The target is a bifunctional deaminase-reductase C-terminal domain-containing protein from Thermoproteota, possibly a single domain of it.

Target sequence: MRAVGARPYTVIFSTATVDGRIASSTGYSMLSCSYDLTRLRLLRGAAEAVMVGASTVLLDNPSLRKRLEPRSDRYYRVVVDGRLRIHEDLRLLREPGPPVIVFTATRDPEKIRRLESRGARVHLVGDDGVIDLGEAMRILVTVYGVRRLLVEGGGVLNYSMLREGLVDELRVTYTPYVFAAGRSVVDDPEARGFATTSESPRLRLVCMEKCPCGNCVHAAYRVESTCCPPASGPYIEPCLSQKLRGLTTRAEQLYEW

Starting minibinder sequence: GFEELSPEAQEVLGMNPTPAGQEGIKEVQALVQNPDIKTDEQIVKGANAILDKLLAKYDKKKVINTVRYLVDLKYEDNDEVLKQVFAKLDSLK

Predicted starting complex, target first:
């Protein structure tokens, strides 16, 4: 094998309305059908870490647990929290589960100590609330051995990762709803974003498939505008539903009583 | 790859083309998206109502597998709901 890159192979996965919203203006986010949640479990099963932004953790209080097919011993739950807003009573810290890594750009020794008392592994990466994502990715590879990363949002984290060239795949499930407002799949808090198509990361469609639920579409894009080579290659098949559908026939025979 | 799927994943694949699985998927989705159902007690009551409805129509083993998997998927972060619904499912075996 040639030299290992200093960042994981990274997949963003988001579930959205047709108009690209991951949550409504009131914070409602119950969009996934059962097949989409199974898709998420397969993606987590293939990854060695899942990463989310602090706003997603505070809004949804997720466990980020892996429930299907562990592909390796290694599975970390990573929170990116520039201003160190999360607290020690969140589910992912209060309840048993895979190790939690926190990346912050805020020095607050007392709060760091409280998070660490719950078993969190806190890293200061950046300054004045602004995360150095490149350094965070390097730590994931070099300290934790993470080569396969899944990013589950939110929109601000997705934007920052894409802007810095740290994403290899962008996957979105479009569900049969329209919110017209609320949080976006990719969102610049400064409301500037990528101003032209030439400023946009270059994407290449590698799969688009109708969900077995009948009403969702899963789209998978390779991101070709990256800063640097990742530590590993792709770890997820482009078209998940076709693979699952091919295996369904055997299971069907077992349940037809 | 995904060449060797877990028993749980194989169970999901088996549910897709069956009437019990398709009805269960629709019913549990409606439960999750119902804005009037907010508490653990309400969720468990709703899940048990779906279970009873499916048991009246379909094979018991298929229904138990369907409800278990769908509730585990939709409420994976709610250990109290999982505990109560799984206890009910176990009582039916």
């Amino acid at each position: 094998m040639r030299a290992v890159g200093a960042r994981p192979y990274t997949v963003i996965f988001s579930t959205a309305t047709v108009d690209g919203r991951i949550a409504s203006s009131t914070g409602y986010s119950m969009l996934s059908c059962s097949y989409d949640l199974t898709r998420l479990r397969l993606l987590r099963g293939a990854a060695e870490a899942v990463m989310v932004g602090a706003s997603t953790v505070l809004l949804d209080n997720p466990s980020l647990r892996k429930r299907l097919e562990p592909r390796s011993d290694r599975y970390y739950r990573v929170v990116v929290d520039g201003r160190l807003r999360i607290h020690e009573d969140l589910r992912l810290l209060r309840e048993p589960g895979p190790p939690v890594i926190v990346f912050t750009a805020t020095r607050d020794p007392e709060k760091i100590r409280r998070l660490e008392s719950r078993g969190a592994r806190v890293h200061l990466v950046g300054d004045d609330g602004v995360i150095d994502l490149g350094e965070a990715m390097r730590i994931l590879v070099t300290v934790y051995g993470v080569r396969r990363l899944l990013v589950e949002g939110g929109g601000v984290l997705n934007y920052s990762m894409l802007r810095e060239g740290l994403v290899d795949e962008l996957r979105v499930t479009y569900t049969p709803y329209v919110f017209a407002a609320g949080r976006s799949v990719v969102d610049d808090p400064e409301a500037r974003g990528f101003a032209t198509t030439s400023e946009s990361p270059r994407l290449r469609l590698v799969c688009m498939e109708k969900c077995p639920c009948g009403n969702c579409v899963h789209a998978a894009y390779r991101v070709e505008s990256t800063c640097c080579p990742p530590a590993s290659g792709p770890y997820i098949e482009p078209c998940l539903s076709q693979k699952l559908r091919g295996l369904t026939t055997r299971a069907e025979q077992l349940y037809e009583w | 790859g995904f060449e060797e799927l877990s028993p749980e994943a194989q169970e999901v694949l088996g549910m897709n083309p069956t009437p019990a699985g398709q009805e269960g998927i629709k019913e549990v989705q409606a439960l999750v998206q119902n804005p009037d159902i907010k508490t653990d007690e309400q969720i468990v009551k709703g899940a048990n109502a779906i279970l009873d409805k499916l048991l009246a129509k379909y094979d018991k083993k298929k229904v138990i597998n369907t409800v278990r998997y769908l509730v585990d998927l939709k409420y994976e972060d709610n250990d109290e709901v999982l505990k109560q619904v799984f206890a009910k499912l176990d009582s039916l075996k």

All structures and binding outcomes here come from computed interfaces, and none has been checked by experiment.

The first trial changes the binder's leucine 13 to arginine, which is predicted to diminish binding. In the starting design this leucine, in helix 1, just grazes the target's Leu244, Leu247 and Thr248. The variant cannot be placed on the target with confidence, so the contacts of the arginine are unknown. A long, charged side chain is plausibly a poor partner for this largely nonpolar stretch of target helix. The starting design remains the parent, the best design so far and the basis for the next substitution.

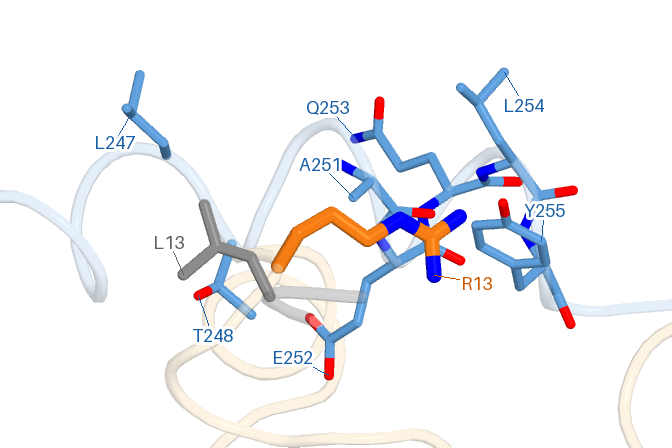
Leucine 13 to arginine, laid onto the parent's pose near the target's Leu247, Thr248 and Ala251, with the old side chain gray, the new one orange and target residues blue. These views use one predicted model apiece and draw its polar contacts as dashes; the text follows the consensus of the predictions, so the two can differ.

Trial 2 makes two substitutions in helix 1, asparagine 16 to methionine and proline 17 to phenylalanine. The modelled interaction gets much stronger. Before, Asn16 only brushes the target's Arg245, and Pro17 rests against its Glu252. Afterwards the binder shifts its pose. Met16 lies against the target's Ser34, Tyr35 and Thr38, with a hydrogen bond from its backbone to Tyr35, while Phe17 nestles among Tyr35, Pro212, Leu244 and Thr248. The binder's Gln10 and Glu11 also reach the target's Leu247 and Tyr255, respectively, although its Gln33 gives up a hydrogen bond to the backbone of the target's Met30.

The larger hydrophobic side chains probably help by covering nonpolar surface around Tyr35, but the trial cannot divide the credit between them. Both are carried forward in the new parent.

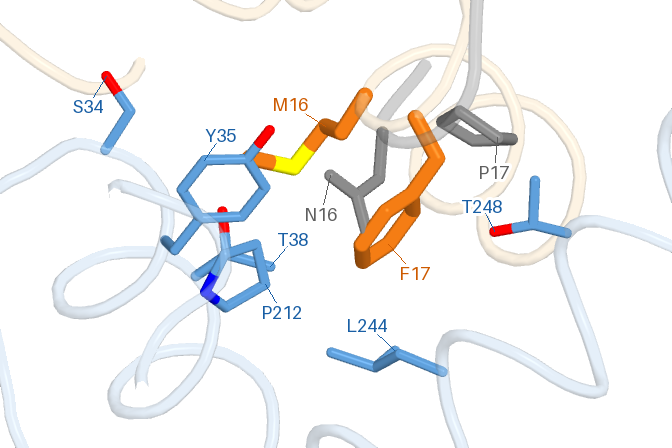
Asparagine 16 to methionine and proline 17 to phenylalanine, with the old binder laid onto the new pose beside the target's Tyr35, Thr38, Pro212 and Leu244.

In trial 3, leucine 70 to alanine weakens the modelled interaction. This helix 4 leucine makes only glancing contact with the target's Ser34, and alanine keeps no lasting contact at all. So small a loss hardly explains the result, and the leucine may also support the binder's own packing. The parent keeps it.

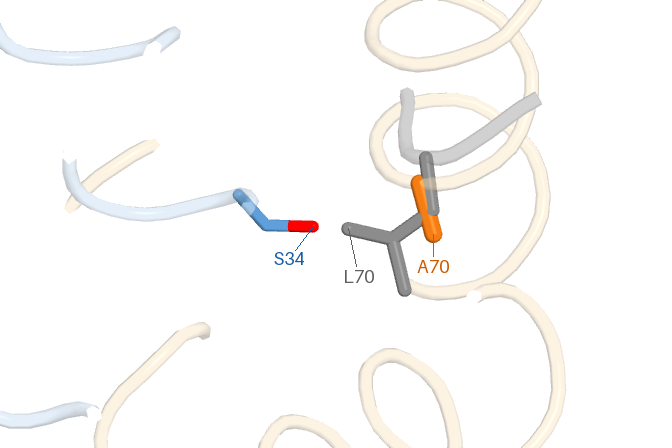
Leucine 70 to alanine, shown with the target's Ser34.

Trial 4 turns phenylalanine 17 to glutamate, and predicted binding stays about the same. Glutamate loses the ring's packing against the target's Pro212 and Leu244, but still meets Thr248 and forms a hydrogen bond to Tyr35. Elsewhere, the binder's Phe2 gains contact with the target's Glu237, its Glu3 forms a salt bridge with Arg148, and its Gln22 hydrogen-bonds to Tyr35. These gains may offset the lost packing, and they show that an aromatic ring is not the only workable choice here. With no clear advantage to the variant, Phe17 stays.

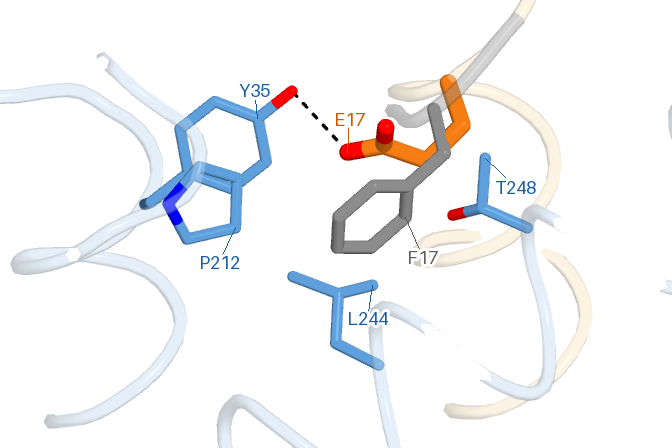
Phenylalanine 17 to glutamate among the target's Tyr35, Pro212, Leu244 and Thr248.

Aspartate 77 to glutamine, in trial 5, is predicted to diminish binding sharply. From the loop after helix 4, the parent's aspartate hydrogen-bonds to the target's Ser63 and lies against Arg91, to which its backbone also makes a hydrogen bond. The variant finds no dependable pose. Glutamine is longer and uncharged, which could disturb this polar site, but without a pose that explanation is tentative. The substitution is dropped.

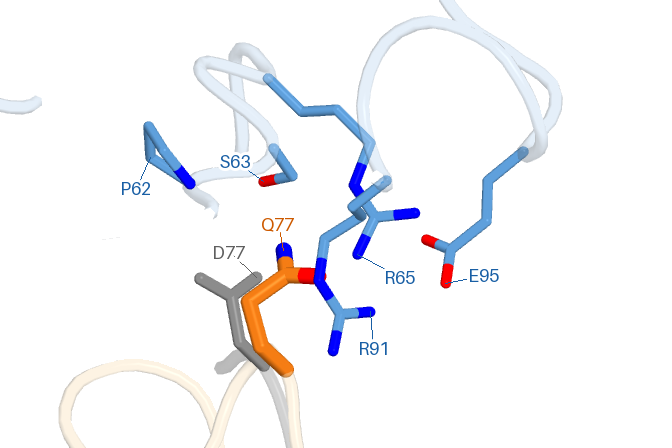
Aspartate 77 to glutamine, laid onto the parent's pose near the target's Pro62, Ser63 and Arg91.

Trial 6 takes leucine 73 to tyrosine, and the modelled interaction becomes far weaker. Leu73, in helix 4, fits against Ser34, Leu37 and Arg41 along one face of a target helix. With tyrosine, the arrangement of the complex is uncertain. The site seems suited to a compact aliphatic group, and a rigid ring tipped with a hydroxyl may be too large or too polar for it. The leucine is retained.

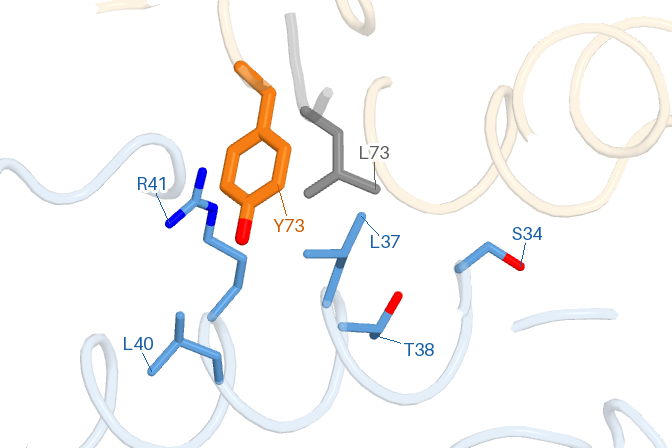
Leucine 73 to tyrosine beside the target's Ser34, Leu37, Thr38 and Arg41.

In trial 7, glutamate 11 to methionine brings a large fall in predicted binding. The parent's Glu11, in helix 1, leans on the target's Tyr255, whereas the variant has no reliable placement. Methionine is ordinarily a good neighbor for an aromatic ring, so the known contact does not account for the loss. The parent is unchanged.

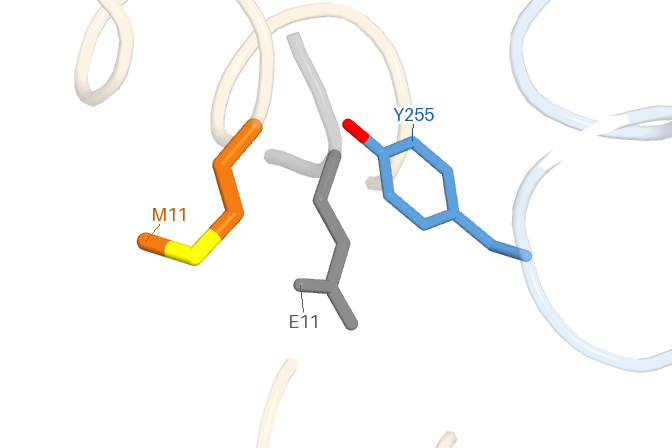
Glutamate 11 to methionine, laid onto the parent's pose next to the target's Tyr255.

Trial 8 combines isoleucine 25 to tyrosine with glutamine 29 to tyrosine, both in helix 2. Together they are predicted to diminish binding greatly. Ile25 sits against the target's Ser34 and Tyr35, and Gln29 skims its Ser32 and Cys33. No convincing complex emerges with the tyrosines. Two bulky rings on neighboring helical turns may crowd this part of the target, though either one alone could be responsible. Neither is kept.

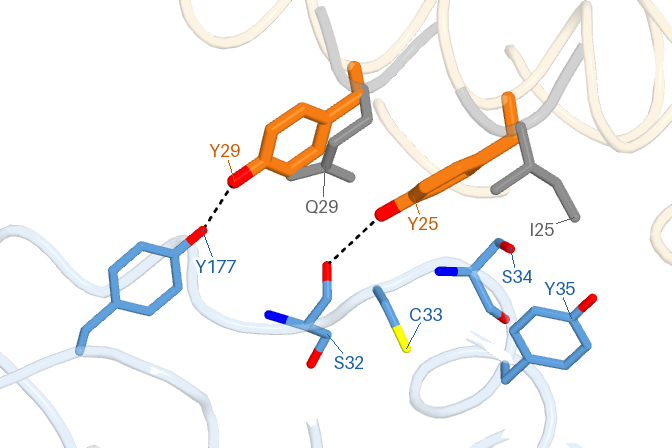
Isoleucine 25 to tyrosine and glutamine 29 to tyrosine, shown with the target's Ser32, Cys33, Ser34, Tyr35 and Tyr177.

Trial 9 pairs glutamine 10 to lysine with aspartate 77 to glutamine, and the modelled interaction is essentially unchanged. In helix 1, Lys10 lies on the target's Leu247 just as the glutamine does. Gln77 loses the aspartate's contacts with the target's Arg91, but rests on Pro62 and hydrogen-bonds to the backbone of Ser63.

The same substitution at position 77 fares badly alone in trial 5, so glutamine can be accommodated there in one context and not in another. The contacts do not reveal how Lys10 makes the difference. The parent keeps Gln10 and Asp77.

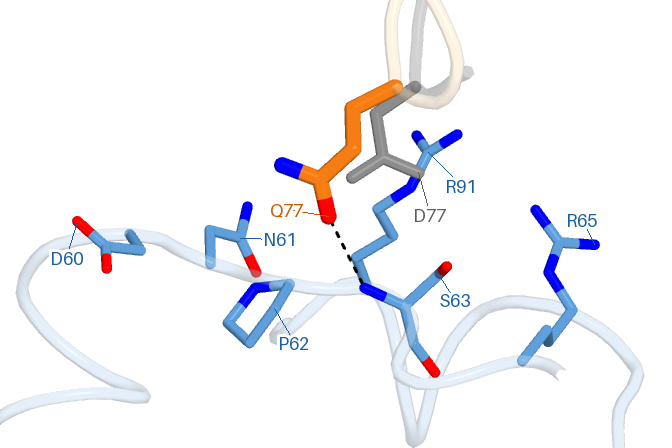
Aspartate 77 to glutamine near the target's Pro62, Ser63, Arg65 and Arg91.

Phenylalanine 2 to leucine, in trial 10, leaves predicted binding about level. From the binder's N-terminal loop, Phe2 touches the target's Leu42, Lys243, Leu244 and Leu247. The smaller leucine holds on to Leu42 and Lys243 only, which suggests that the ring's extra reach adds little. The substitution is not adopted.

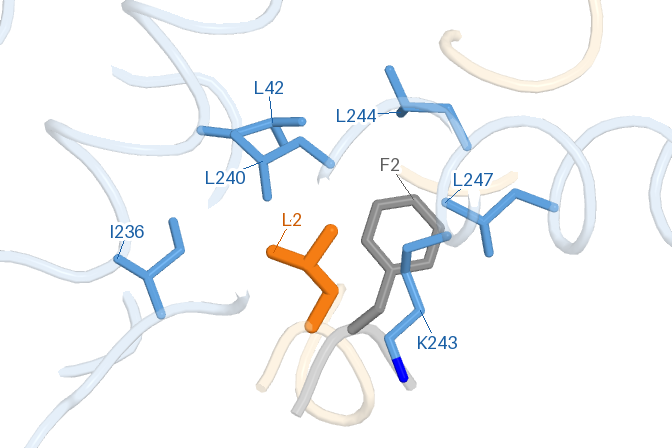
Phenylalanine 2 to leucine beside the target's Leu42, Lys243, Leu244 and Leu247.

Trial 11 changes phenylalanine 2 to methionine, with no appreciable effect on the modelled interaction. Methionine leaves the phenylalanine's partners and settles against the target's Ile236. Taken with the leucine variant, this suggests an adaptable chain end where different hydrophobic side chains find comparable resting places. Phe2 remains in the parent.

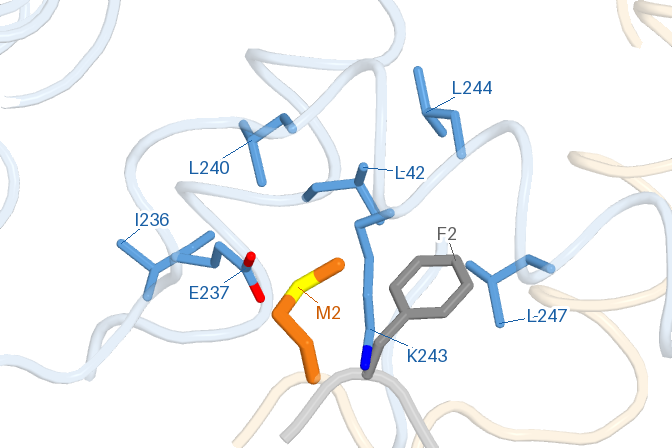
Phenylalanine 2 to methionine, shown with the target's Leu42, Ile236, Lys243 and Leu247.

With leucine 73 to aspartate, trial 12 gives a much weaker modelled interaction. The leucine's fit against the target's Ser34, Leu37 and Arg41 gives way to a complex with no well-defined pose. An acid might seem a natural partner for Arg41, but an arginine also offers a hydrocarbon stem, and a charge pressed against Leu37 would be costly to strip of water. Since tyrosine also fares poorly, the position appears to need both the size and the nonpolar character of leucine, which stays.

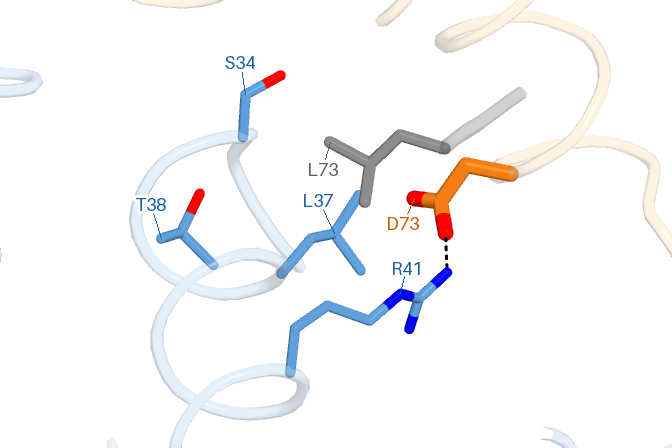
Leucine 73 to aspartate beside the target's Ser34, Leu37, Thr38 and Arg41.

In trial 13, leucine 82 to alanine is predicted to diminish binding severely. Leu82, in helix 5, has only a faint contact with the target's Arg67, yet the variant cannot be positioned with any certainty. The contact alone does not explain this. As with Leu70, trimming the side chain may loosen the binder's own helical packing. The substitution is discarded.

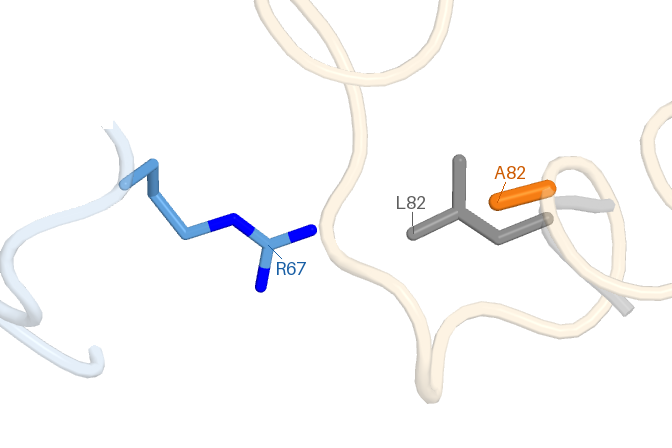
Leucine 82 to alanine, laid onto the parent's pose near the target's Arg67.

Trial 14 changes glycine 14 to glutamate, which is predicted to boost binding. The helix 1 glycine scarcely reaches the target's Thr248 and Ala251. Glutamate instead lies against Leu247, while the binder's Glu11 loses its contact with the target's Tyr255. No salt bridge appears, so the gain may come from the added packing and from glutamate's greater tendency to form a helix. This variant becomes the parent.

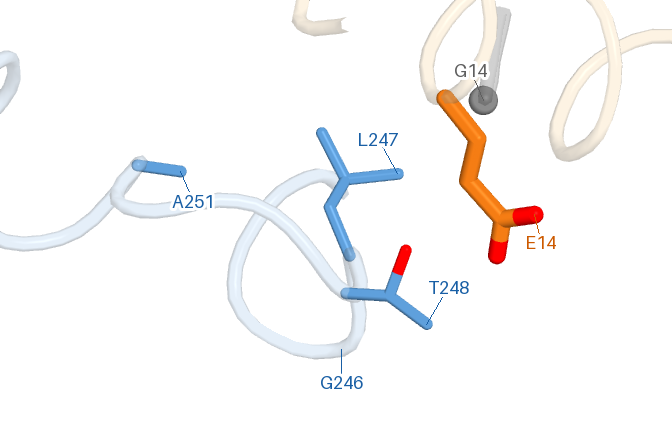
Glycine 14 to glutamate alongside the target's Leu247, Thr248 and Ala251.

In trial 15, lysine 74 to histidine makes the modelled interaction stronger. The helix 4 lysine hydrogen-bonds to the backbone of the target's Ser32 and lies across Ser34 and Leu37. Histidine keeps the contact with Leu37 and moves the hydrogen bond to Ser34. A compact, mostly neutral ring may suit this mixed polar and nonpolar surface better than a flexible, charged chain. His74 is carried into the new parent.

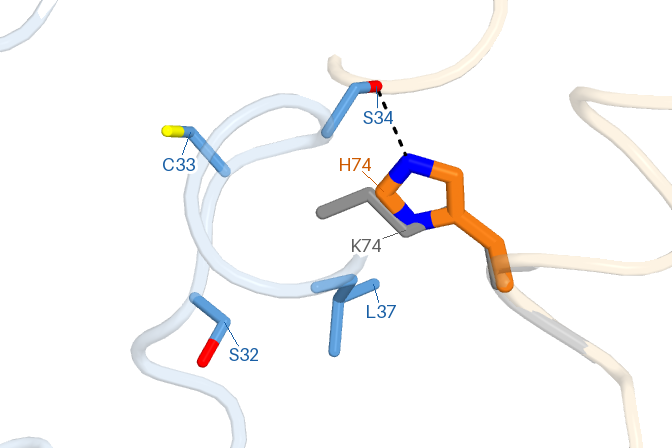
Lysine 74 to histidine, shown with the target's Ser32, Cys33, Ser34 and Leu37.

Trial 16 joins lysine 62 to histidine with glutamate 76 to leucine, and predicted binding diminishes. Position 62, in helix 4, has no persistent contact with the target in either form. Glu76, in the following loop, makes salt bridges with the target's Arg41 and Arg44 and lies against Arg67, whereas leucine merely rests on the target's Lys66. Losing the acid at this arginine cluster is the likelier cause, although the two substitutions are not tested separately. Neither is carried forward.

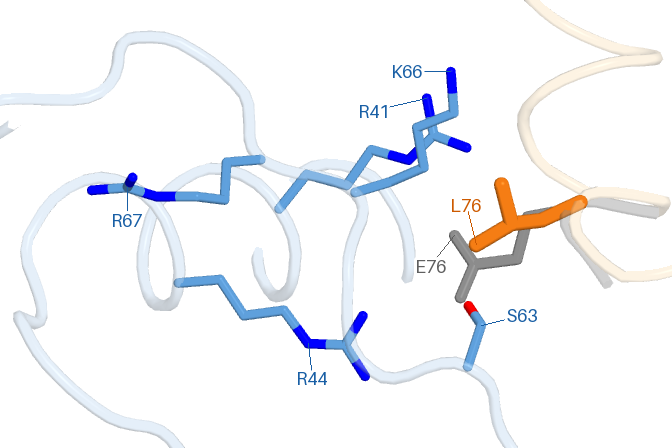
Glutamate 76 to leucine near the target's Arg41, Arg44, Lys66 and Arg67.

The best design overall is the one from trial 15, which differs from the start by Glu14, Met16, Phe17 and His74. Its interface is modelled with confidence, and it is predicted to bind far better than the starting design.

Final sequence: GFEELSPEAQEVLEMMFTPAGQEGIKEVQALVQNPDIKTDEQIVKGANAILDKLLAKYDKKKVINTVRYLVDLHYEDNDEVLKQVFAKLDSLK

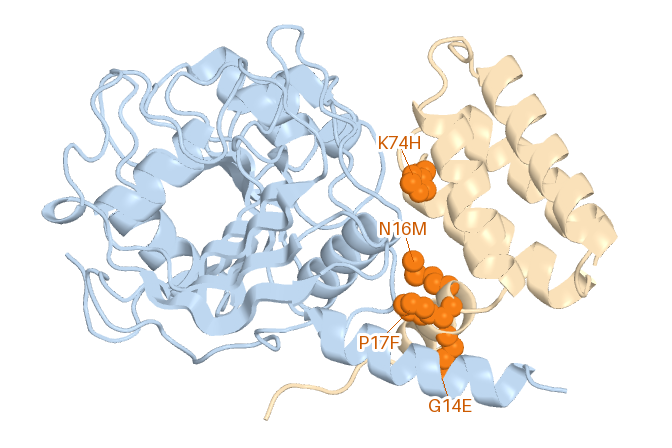
The final complex, with the target pale blue, the binder pale orange and the side chains that differ from the start shown as orange spheres.

Against this target, the predictions favor a binder that closely covers the helix running from Ser34 to Arg44. On the binder, that means Met16 and Ile25 against the target's Ser34 and Tyr35, Tyr69 hydrogen-bonded to Thr38, a leucine at position 73 against Leu37 and Arg41, and a histidine at 74 bonded to Ser34. Acids at binder positions 72 and 76 complement the target's cluster of Arg41, Arg44 and Arg67, while aspartate is the more dependable choice at 77, beside its Ser63 and Arg91. Along the target's Leu244 and Leu247, the favored binder residues are leucine at 13 and glutamate rather than glycine at 14. Position 17 accepts either phenylalanine or a hydrogen-bonding glutamate, and position 2 accepts several hydrophobic side chains.

The predictions disfavor arginine at binder position 13, a bulky ring or an acid at 73, paired tyrosines at 25 and 29, and probably the removal of the acid at 76. They also argue against methionine at 11 and alanine in place of Leu70 or Leu82, since a residue that makes little contact with the target can still matter to the modelled complex.